Researcher: The target is human Elongator complex protein 6 (ELP6): MFVELNNLLNTTPDRAEQGKLTLLCDAKTDGSFLVHHFLSFYLKANCKVCFVALIQSFSHYSIVGQKLGVSLTMARERGQLVFLEGLKSAVDVVFQAQKEPHPLQFLREANAGNLKPLFEFVREALKPVDSGEARWTYPVLLVDDLSVLLSLGMGAVAVLDFIHYCRATVCWELKGNMVVLVHDSGDAEDEENDILLNGLSHQSHLILRAEGLATGFCRDVHGQLRILWRRPSQPAVHRDQSFTYQYKIQDKSVSFFAKGMSPAVL

The starting binder is this nanobody: QVQLVESGGGLVQAGGSLRLSCAASGFTFRRYVMAWFRRAPGKEREFVAAISRSGGYTYYTDSVEGRFTISRDHAKNTVSLQMNSLRPEDTAVYYCAADTSGIYQSSPDDYDYWGQGTRVTVSA

This is the structural model for those sequences.
């Protein structure tokens, strides 16, 4: 996890609020460092994590996780992390001779548009243990990324319905948290992307938006982060609040600067 | 030159209706979230309504939900606010605003462009 981001969000793994949906989005840049932050954050918080990785491999997240001080392999072996690897599973689902139920069965033509099996997988992965001892602090769902579902031909409404069911189960019923990534295509005619972004924004407590710089690549500044609080927690509950920082991504850390305080002149 | 020009303000009796319009020029209209804010005498500018880039999502402050309707016309580069069942507390200067973030925002500090405002007065 990135300590400077925790400072901006005024949180630590032992003091994180529960029952919340966090929307991560990016425009003209790669916001995936935010996914790695929250994955390592919740693993360090001793949460039960269900991670739906629709593009990148387990190895990819494991390499970055090690740099952030977490072992995804150990977390998976001890039952803390349930990892659904979308590309690997997609091959198995499409070419499987026996058409058994699968979380990603929407990849089959006959099941196109049906995300109920994926929701059932999430619910099963995060359900409380029947024994009397709580092993994990709270459940967490991470999805990287929902834009892939649009690219596979799902409608924005179907994706929003899936997130609504997940939020009702994970956030409301189980008092857990959700973190989802959506790419902003930047295409003014991409209505499905706009509907998805705005529909998720309406349901989100916190929105983190990574934006590319107008000038493109810069050695000292890699992008801009907007932090939008929709319904901040008590006792400082206020109207929506928005903050903007510039950032620089390094090997094991991310540095943040108030606008105009960057080491580079922009 | 970016311009947002509001029109349609005026004096109306409580329970009446007004339609505000905002004509936009100098930027690619469909790439912007459009919003209406208002400022009552002695108060800060407050959020009223917003509409997504595509027009598929609308957002309202609680006090106007069900009474006001925001809409946009991409062919005419206009955003409109239909105000029904007006109350004296709706009396304010109404401002049109535009933002490139792609996501609705309720803080005036997050909007890039502003109109000069149109006055709405609702008499008892």
């Amino acid at each position: 996890m990135f300590v400077e981001l925790n400072n901006l969000l005024n949180t630590t793994p032992d003091r994180a609020e529960q029952g919340k949906l966090t929307l991560l989005c990016d425009a003209k840049t790669d916001g995936s460092f935010l996914v790695h932050h929250f994955l390592s954050f919740y693993l360090k918080a001793n949460c039960k994590v269900c991670f739906v990785a629709l593009i990148q491999s387990f190895s990819h997240y494991s390499i970055v996780g090690q740099k952030l001080g977490v072992s995804l392999t150990m977390a998976r072996e001890r039952g803390q992390l349930v990892f659904l690897e979308g590309l690997k599973s997609a091959v198995d689902v499409v070419f499987q001779a026996q058409k058994e139920p699968h979380p990603l069965q929407f990849l089959r033509e006959a099941n196109a548009g049906n995300l109920k099996p994926l929701f059932e997988f999430v619910r099963e992965a995060l359900k409380p243990v029947d024994s009397g001892e709580a092993r994990w602090t709270y459940p967490v769902l991470l999805v990287d990324d929902l834009s892939v579902l649009l690219s596979l031909g799902m409608g924005a409404v179907a994706v929003l319905d899936f997130i609504h069911y997940c939020r009702a189960t994970v956030c409301w019923e189980l008092k857990g948290n959700m973190v989802v990534l959506v790419h902003d295509s930047g295409d003014a005619e991409d209505e499905e992307n706009d509907i998805l972004l705005n529909g998720l924004s309406h349901q989100s407590h916190l929105i983190l938006r990574a934006e590319g710089l107008a000038t493109g690549f810069c050695r000292d500044v890699h992008g801009q982060l907007r932090i939008l609080w929709r319904r901040p927690s008590q006792p400082a509950v206020h109207r929506d609040q928005s903050f903007t920082y510039q950032y620089k991504i390094q090997d094991k850390s991310v540095s943040f600067f108030a606008k105009g305080m960057s080491p580079a002149v922009l | 030159q970016v311009q947002l020009v509001e029109s349609g303000g005026g004096l109306v009796q409580a329970g009446g209706s007004l339609r505000l319009s905002c004509a936009a020029s100098g930027f690619t209209f469909r790439r912007y979230v459009m919003a209406w804010f208002r400022r009552a005498p002695g108060k800060e500018r407050e959020f009223v309504a917003a509409i997504s880039r595509s027009g598929g999502y609308t957002y309202y402050t609680d006090s106007v939900e069900g009474r006001f309707t925001i809409s946009r016309d991409h062919a005419k580069n206009t955003v409109s606010l239909q105000m029904n069942s007006l109350r004296p507390e709706d009396t304010a200067v109404y401002y049109c605003a535009a933002d490139t973030s792609g996501i609705y925002q309720s803080s005036p500090d997050d909007y890039d462009y502003w109109g000069q405002g149109t006055r709405v007065t609702v008499s008892a």

How does it sit?

Modeller: All structures and outcomes here are computed, with binding judged from predicted complexes rather than measured. Numbering is sequential along each chain, without an antibody scheme. The binder's CDR2 loop meets a target helix, with Ser52, Arg53 and Ser54 gathered around target Asp194. CDR3 runs from target Asn198 across strand residues Ile207 and Arg209 to Asp240 and Ser242.

Researcher: Binder Tyr104, in CDR3, rests against target Arg230 and hydrogen-bonds to Asp240. Does Tyr104Asp enhance binding?

Modeller: No, it reduces predicted binding. This candidate cannot be placed reliably, so its contacts are unknown. Plausibly, aspartate gives up the ring's packing and brings a negative charge near target Asp240.

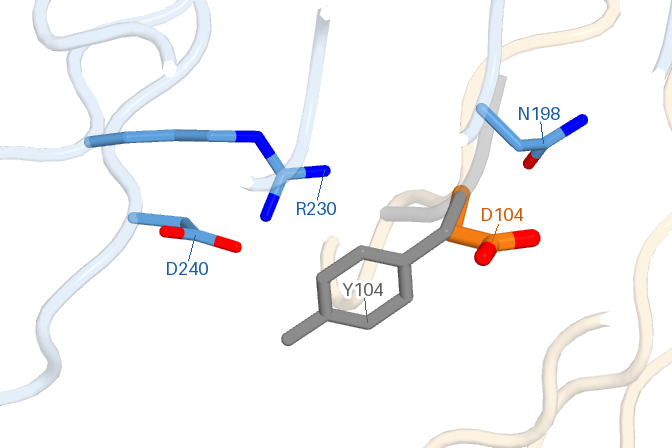
Tyr104Asp, with the old side chain gray, the new one orange, and target Asn198, Arg230 and Asp240 blue. Throughout, dashed lines are the polar contacts of just the one model drawn; the description keeps to bonds found in a majority of the models.

Researcher: Neighbouring binder Ile103 touches target Ile207. Does Ile103Phe bring about stronger binding than the start?

Modeller: No, predicted binding is about the same. The ring reaches target Cys25, Ile207, Arg209 and Leu228, but binder Tyr104 loses its packing against target Arg230, which may cancel the gain.

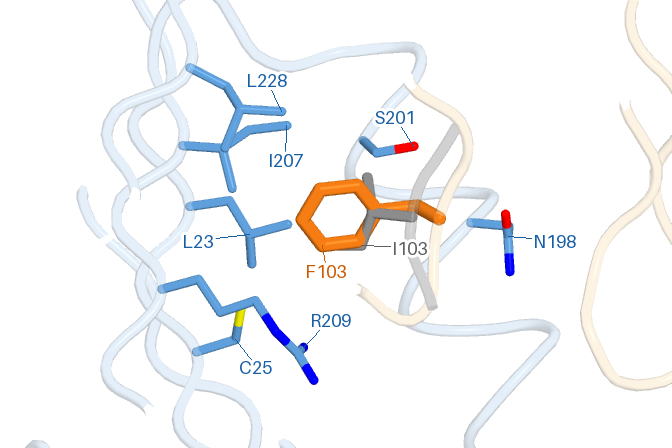
Ile103Phe among target Cys25, Ile207, Arg209 and Leu228.

Researcher: Does Ile103Trp, putting a larger ring by target Ile207, improve binding?

Modeller: No, it is predicted to be roughly neutral. Tryptophan contacts target Cys25, Ser201, Ile207 and Arg209. Binder Tyr104 again loses its packing against target Arg230, suggesting a similar trade.

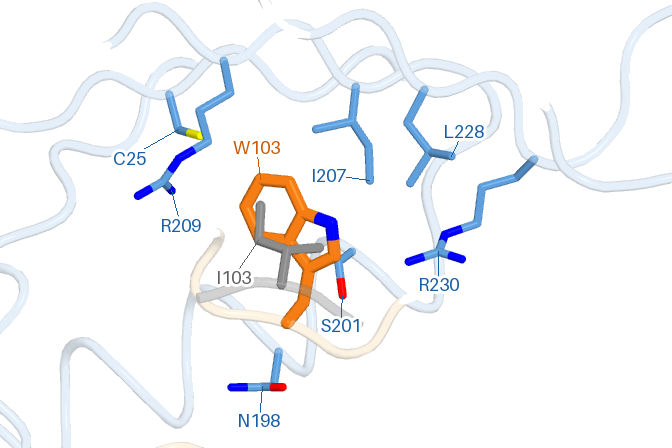
Ile103Trp beside target Cys25, Ser201, Ile207 and Arg209.

Researcher: Does Ile103Tyr, replacing the same isoleucine, enhance binding?

Modeller: Yes, it enhances predicted binding, and this becomes the working design. Tyrosine lies against target Leu197, Ser201, Ile207, Arg209 and Leu228, spanning helix and strands. Unlike the other two rings, it costs no contacts elsewhere, so the advantage probably comes from its particular fit more than from size.

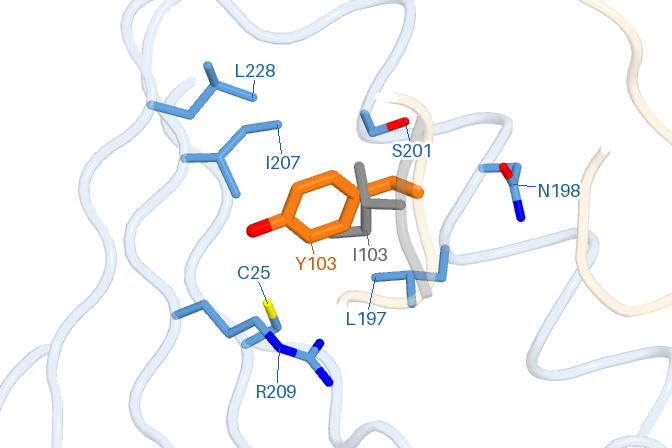
Ile103Tyr among target Leu197, Ser201, Ile207, Arg209 and Leu228.

Researcher: Binder Ser107, in CDR3, only grazes target Ser242. Does Ser107Gln give stronger binding than the working design?

Modeller: No, modelled binding matches it, so serine stays. Glutamine reaches target Asp240 and Val265 and hydrogen-bonds to their backbones. Those bonds may merely repay the cost of immobilising a flexible side chain and stripping its water.

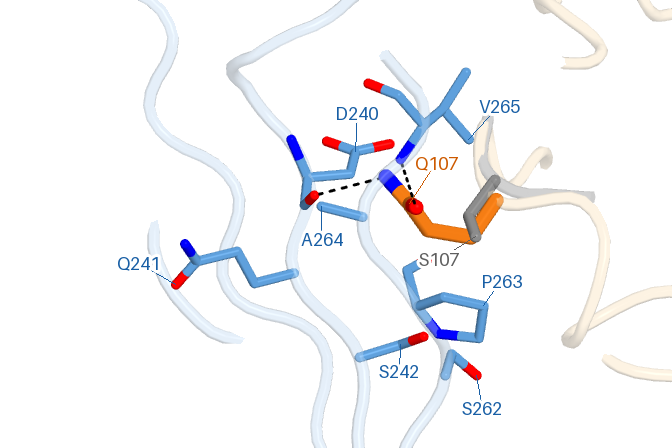
Ser107Gln near target Asp240, Ser242 and Val265.

Researcher: Binder Gln105, also in CDR3, lightly brushes target Arg226, Leu228 and Arg230. Does Gln105Arg improve binding?

Modeller: No, it makes predicted binding worse. Arginine leans on target Arg226 but brings its positive charge close to both that residue and Arg209. Repulsion is the likely cause, and binder Ser101 also loses its backbone hydrogen bond to target Arg209.

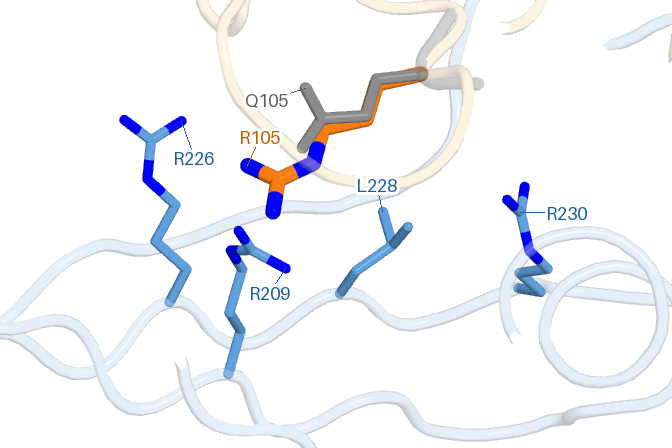
Gln105Arg with target Arg209, Arg226, Leu228 and Arg230.

Researcher: Does Gln105Met, at that same loosely engaged position, enhance binding?

Modeller: Yes, it enhances computed binding and joins Tyr103 in the working design. Methionine settles against target Arg226. An arginine has a hydrocarbon stem as well as a charged tip, so an uncharged, flexible side chain can plausibly pack there without repulsion.

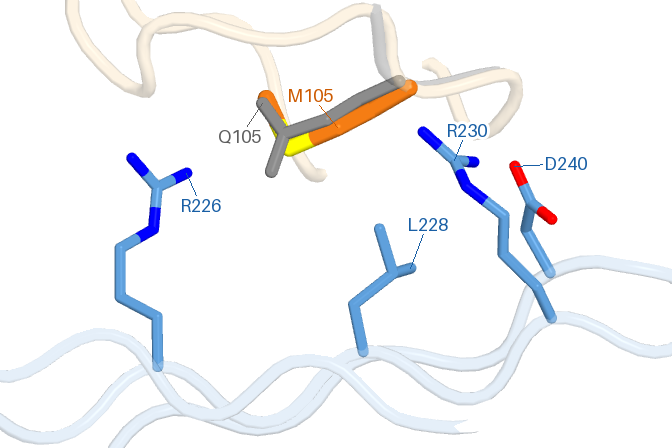
Gln105Met beside target Arg226, Leu228 and Arg230.

Researcher: Binder Gly102, in CDR3, hydrogen-bonds through its backbone to target Asn198. Does Gly102Trp bring about stronger binding?

Modeller: No, predicted binding weakens sharply. Tryptophan keeps that bond, adds others to target Ser201 and the Leu197 backbone, and presses against Cys25, Ile207 and Arg209. However, binder Thr100 and Ser101 lose their backbone bonds to target Arg209. Making room for the ring may displace the loop, at a cost the new contacts cannot cover.

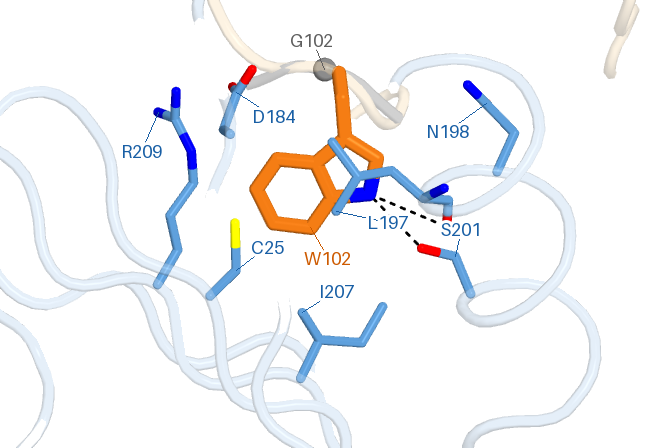
Gly102Trp among target Cys25, Leu197, Asn198, Ser201, Ile207 and Arg209.

Researcher: Binder Ser106, further along CDR3, hydrogen-bonds to target Asp240. Does Ser106Asn improve binding?

Modeller: No, the prediction is roughly neutral. Asparagine bonds to the target loop's backbone at Pro235, His238 and Asp240, and touches Arg239. Meanwhile binder Tyr104 and Met105 lose their packing against target Arg230 and Arg226, respectively, so gains and losses may balance.

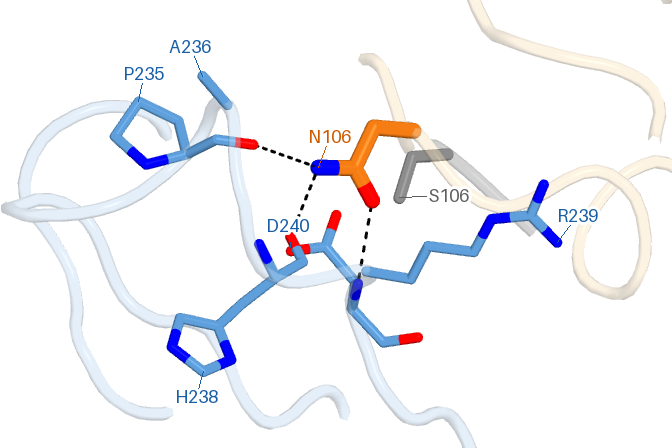
Ser106Asn alongside target Pro235, His238, Arg239 and Asp240.

Researcher: Binder Asp110, late in CDR3, hydrogen-bonds to target Ser242 and, through its backbone, to target Arg226. Does Asp110Ser enhance binding?

Modeller: No, it greatly reduces predicted binding. No trustworthy arrangement of the complex emerges, so any explanation is tentative. Serine may lack the reach or charge needed to secure this end of the loop.

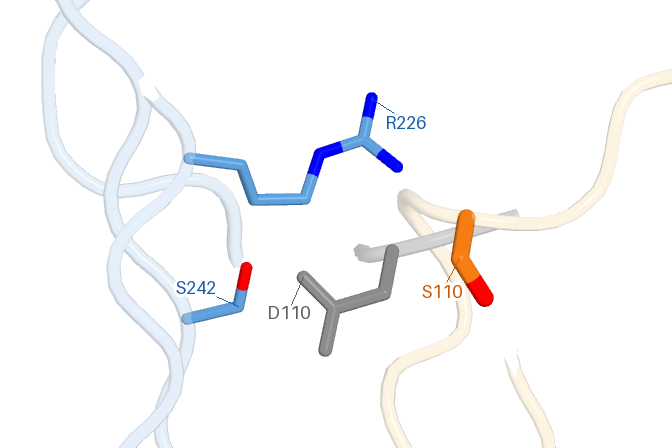
Asp110Ser with target Arg226 and Ser242.

Researcher: In the working design, binder Arg30 in CDR1 forms salt bridges with target Asp187 and Glu189. Does Arg30Lys give stronger binding?

Modeller: No, modelled binding weakens. Lysine touches target Ala188 and keeps the bridge to Glu189, but loses Asp187. Arginine's broad charged group probably spans the two acids better than lysine's compact tip.

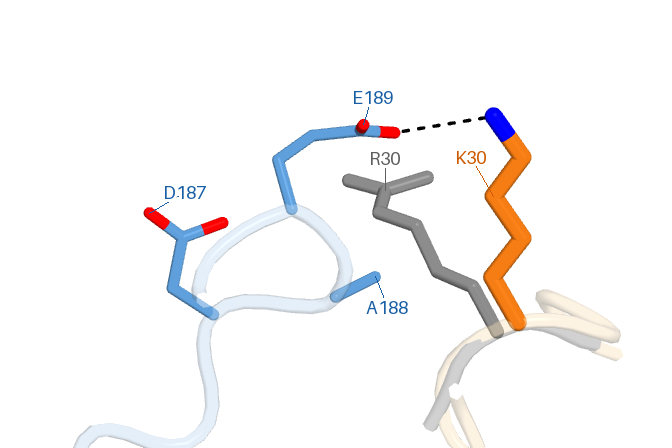
Arg30Lys near target Asp187, Ala188 and Glu189.

Researcher: Back at binder Ser106, with its hydrogen bond to target Asp240, does Ser106Thr improve binding?

Modeller: Yes, predicted binding improves, and the working design takes this mutation too. Threonine keeps that bond and adds others involving its own backbone and that of target Asp240. Binder Arg45 and Tyr104 gain backbone bonds to target Arg239 and Asn198, respectively, though some contacts go, including binder Tyr59's bond to Asn198. Threonine's branching may steady the loop while preserving the hydroxyl that asparagine lacks.

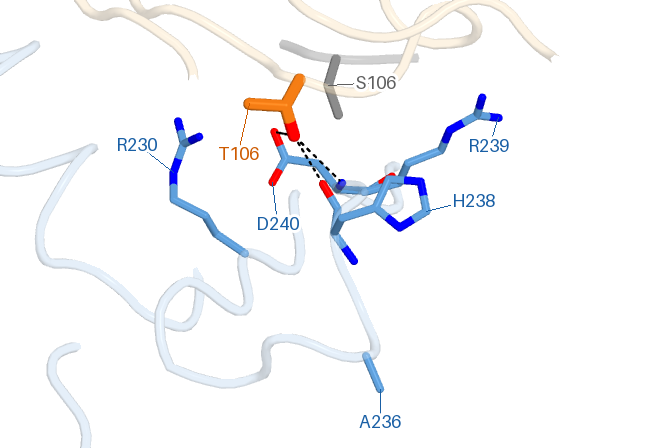
Ser106Thr beside target His238, Arg239 and Asp240.

Researcher: Binder Pro108, in CDR3, rests against target Arg239. Does Pro108Asp enhance binding?

Modeller: No, predicted binding is essentially unaltered, so proline stays. Despite the opposite charges, aspartate only skims target Arg239 and forms no salt bridge. Proline's packing here seems to contribute little.

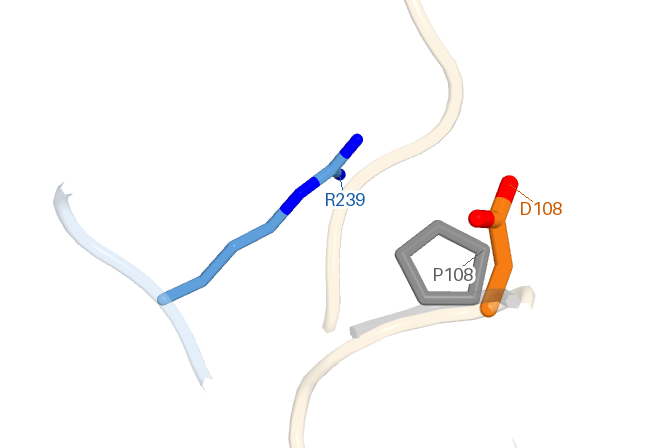
Pro108Asp next to target Arg239.

Researcher: Binder Ser107 now makes faint contact with target Arg239 and Asp240. Does Ser107Tyr bring about stronger binding?

Modeller: No, computed binding is far weaker. Tyrosine hardly engages those residues either, so its own contacts don't explain the drop. Binder Arg45 and Tyr104 lose their recently gained backbone bonds, hinting that the rigid ring shifts the binder in a way flexible glutamine need not.

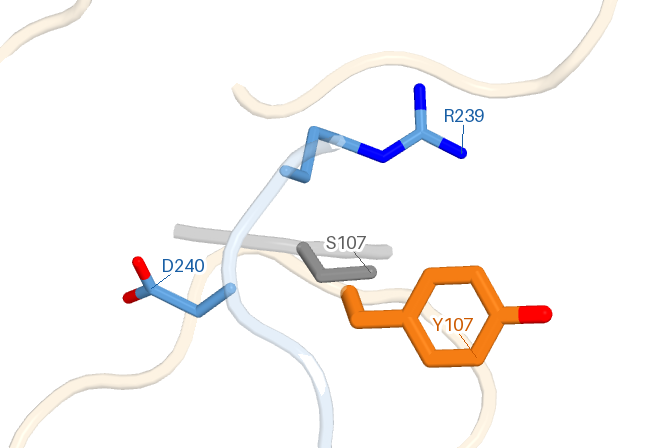
Ser107Tyr near target Arg239 and Asp240.

Researcher: Which candidate is best overall?

Modeller: The one carrying Ile103Tyr, Gln105Met and Ser106Thr. Its interface is confidently modelled, and its predicted binding is far better than the start's. Its sequence is: QVQLVESGGGLVQAGGSLRLSCAASGFTFRRYVMAWFRRAPGKEREFVAAISRSGGYTYYTDSVEGRFTISRDHAKNTVSLQMNSLRPEDTAVYYCAADTSGYYMTSPDDYDYWGQGTRVTVSA

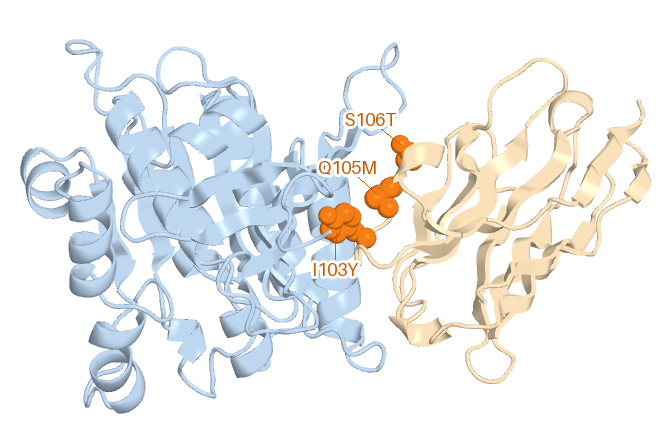
The whole final complex, with the target pale blue, the binder pale orange, and binder Tyr103, Met105 and Thr106 as orange spheres.

Researcher: What does this target want from a binder?

Modeller: The predictions favor a CDR3 with tyrosine at 103 between target Leu197 and the strands, uncharged methionine at 105 beside target Arg226, and threonine at 106 bonding to target Asp240. They favor keeping binder Gly102 small, Tyr104 aromatic and Asp110 acidic, with Arg30 facing the target's acidic loop. CDR2's polar contacts around target Asp194 persist, though no mutation tests them.

They disfavor positive charge at binder position 105 and bulky rings at 102 or 107. Extra contacts alone are a poor guide: the favored side chains fit their own patch while leaving most of the surrounding packing and backbone bonds in place.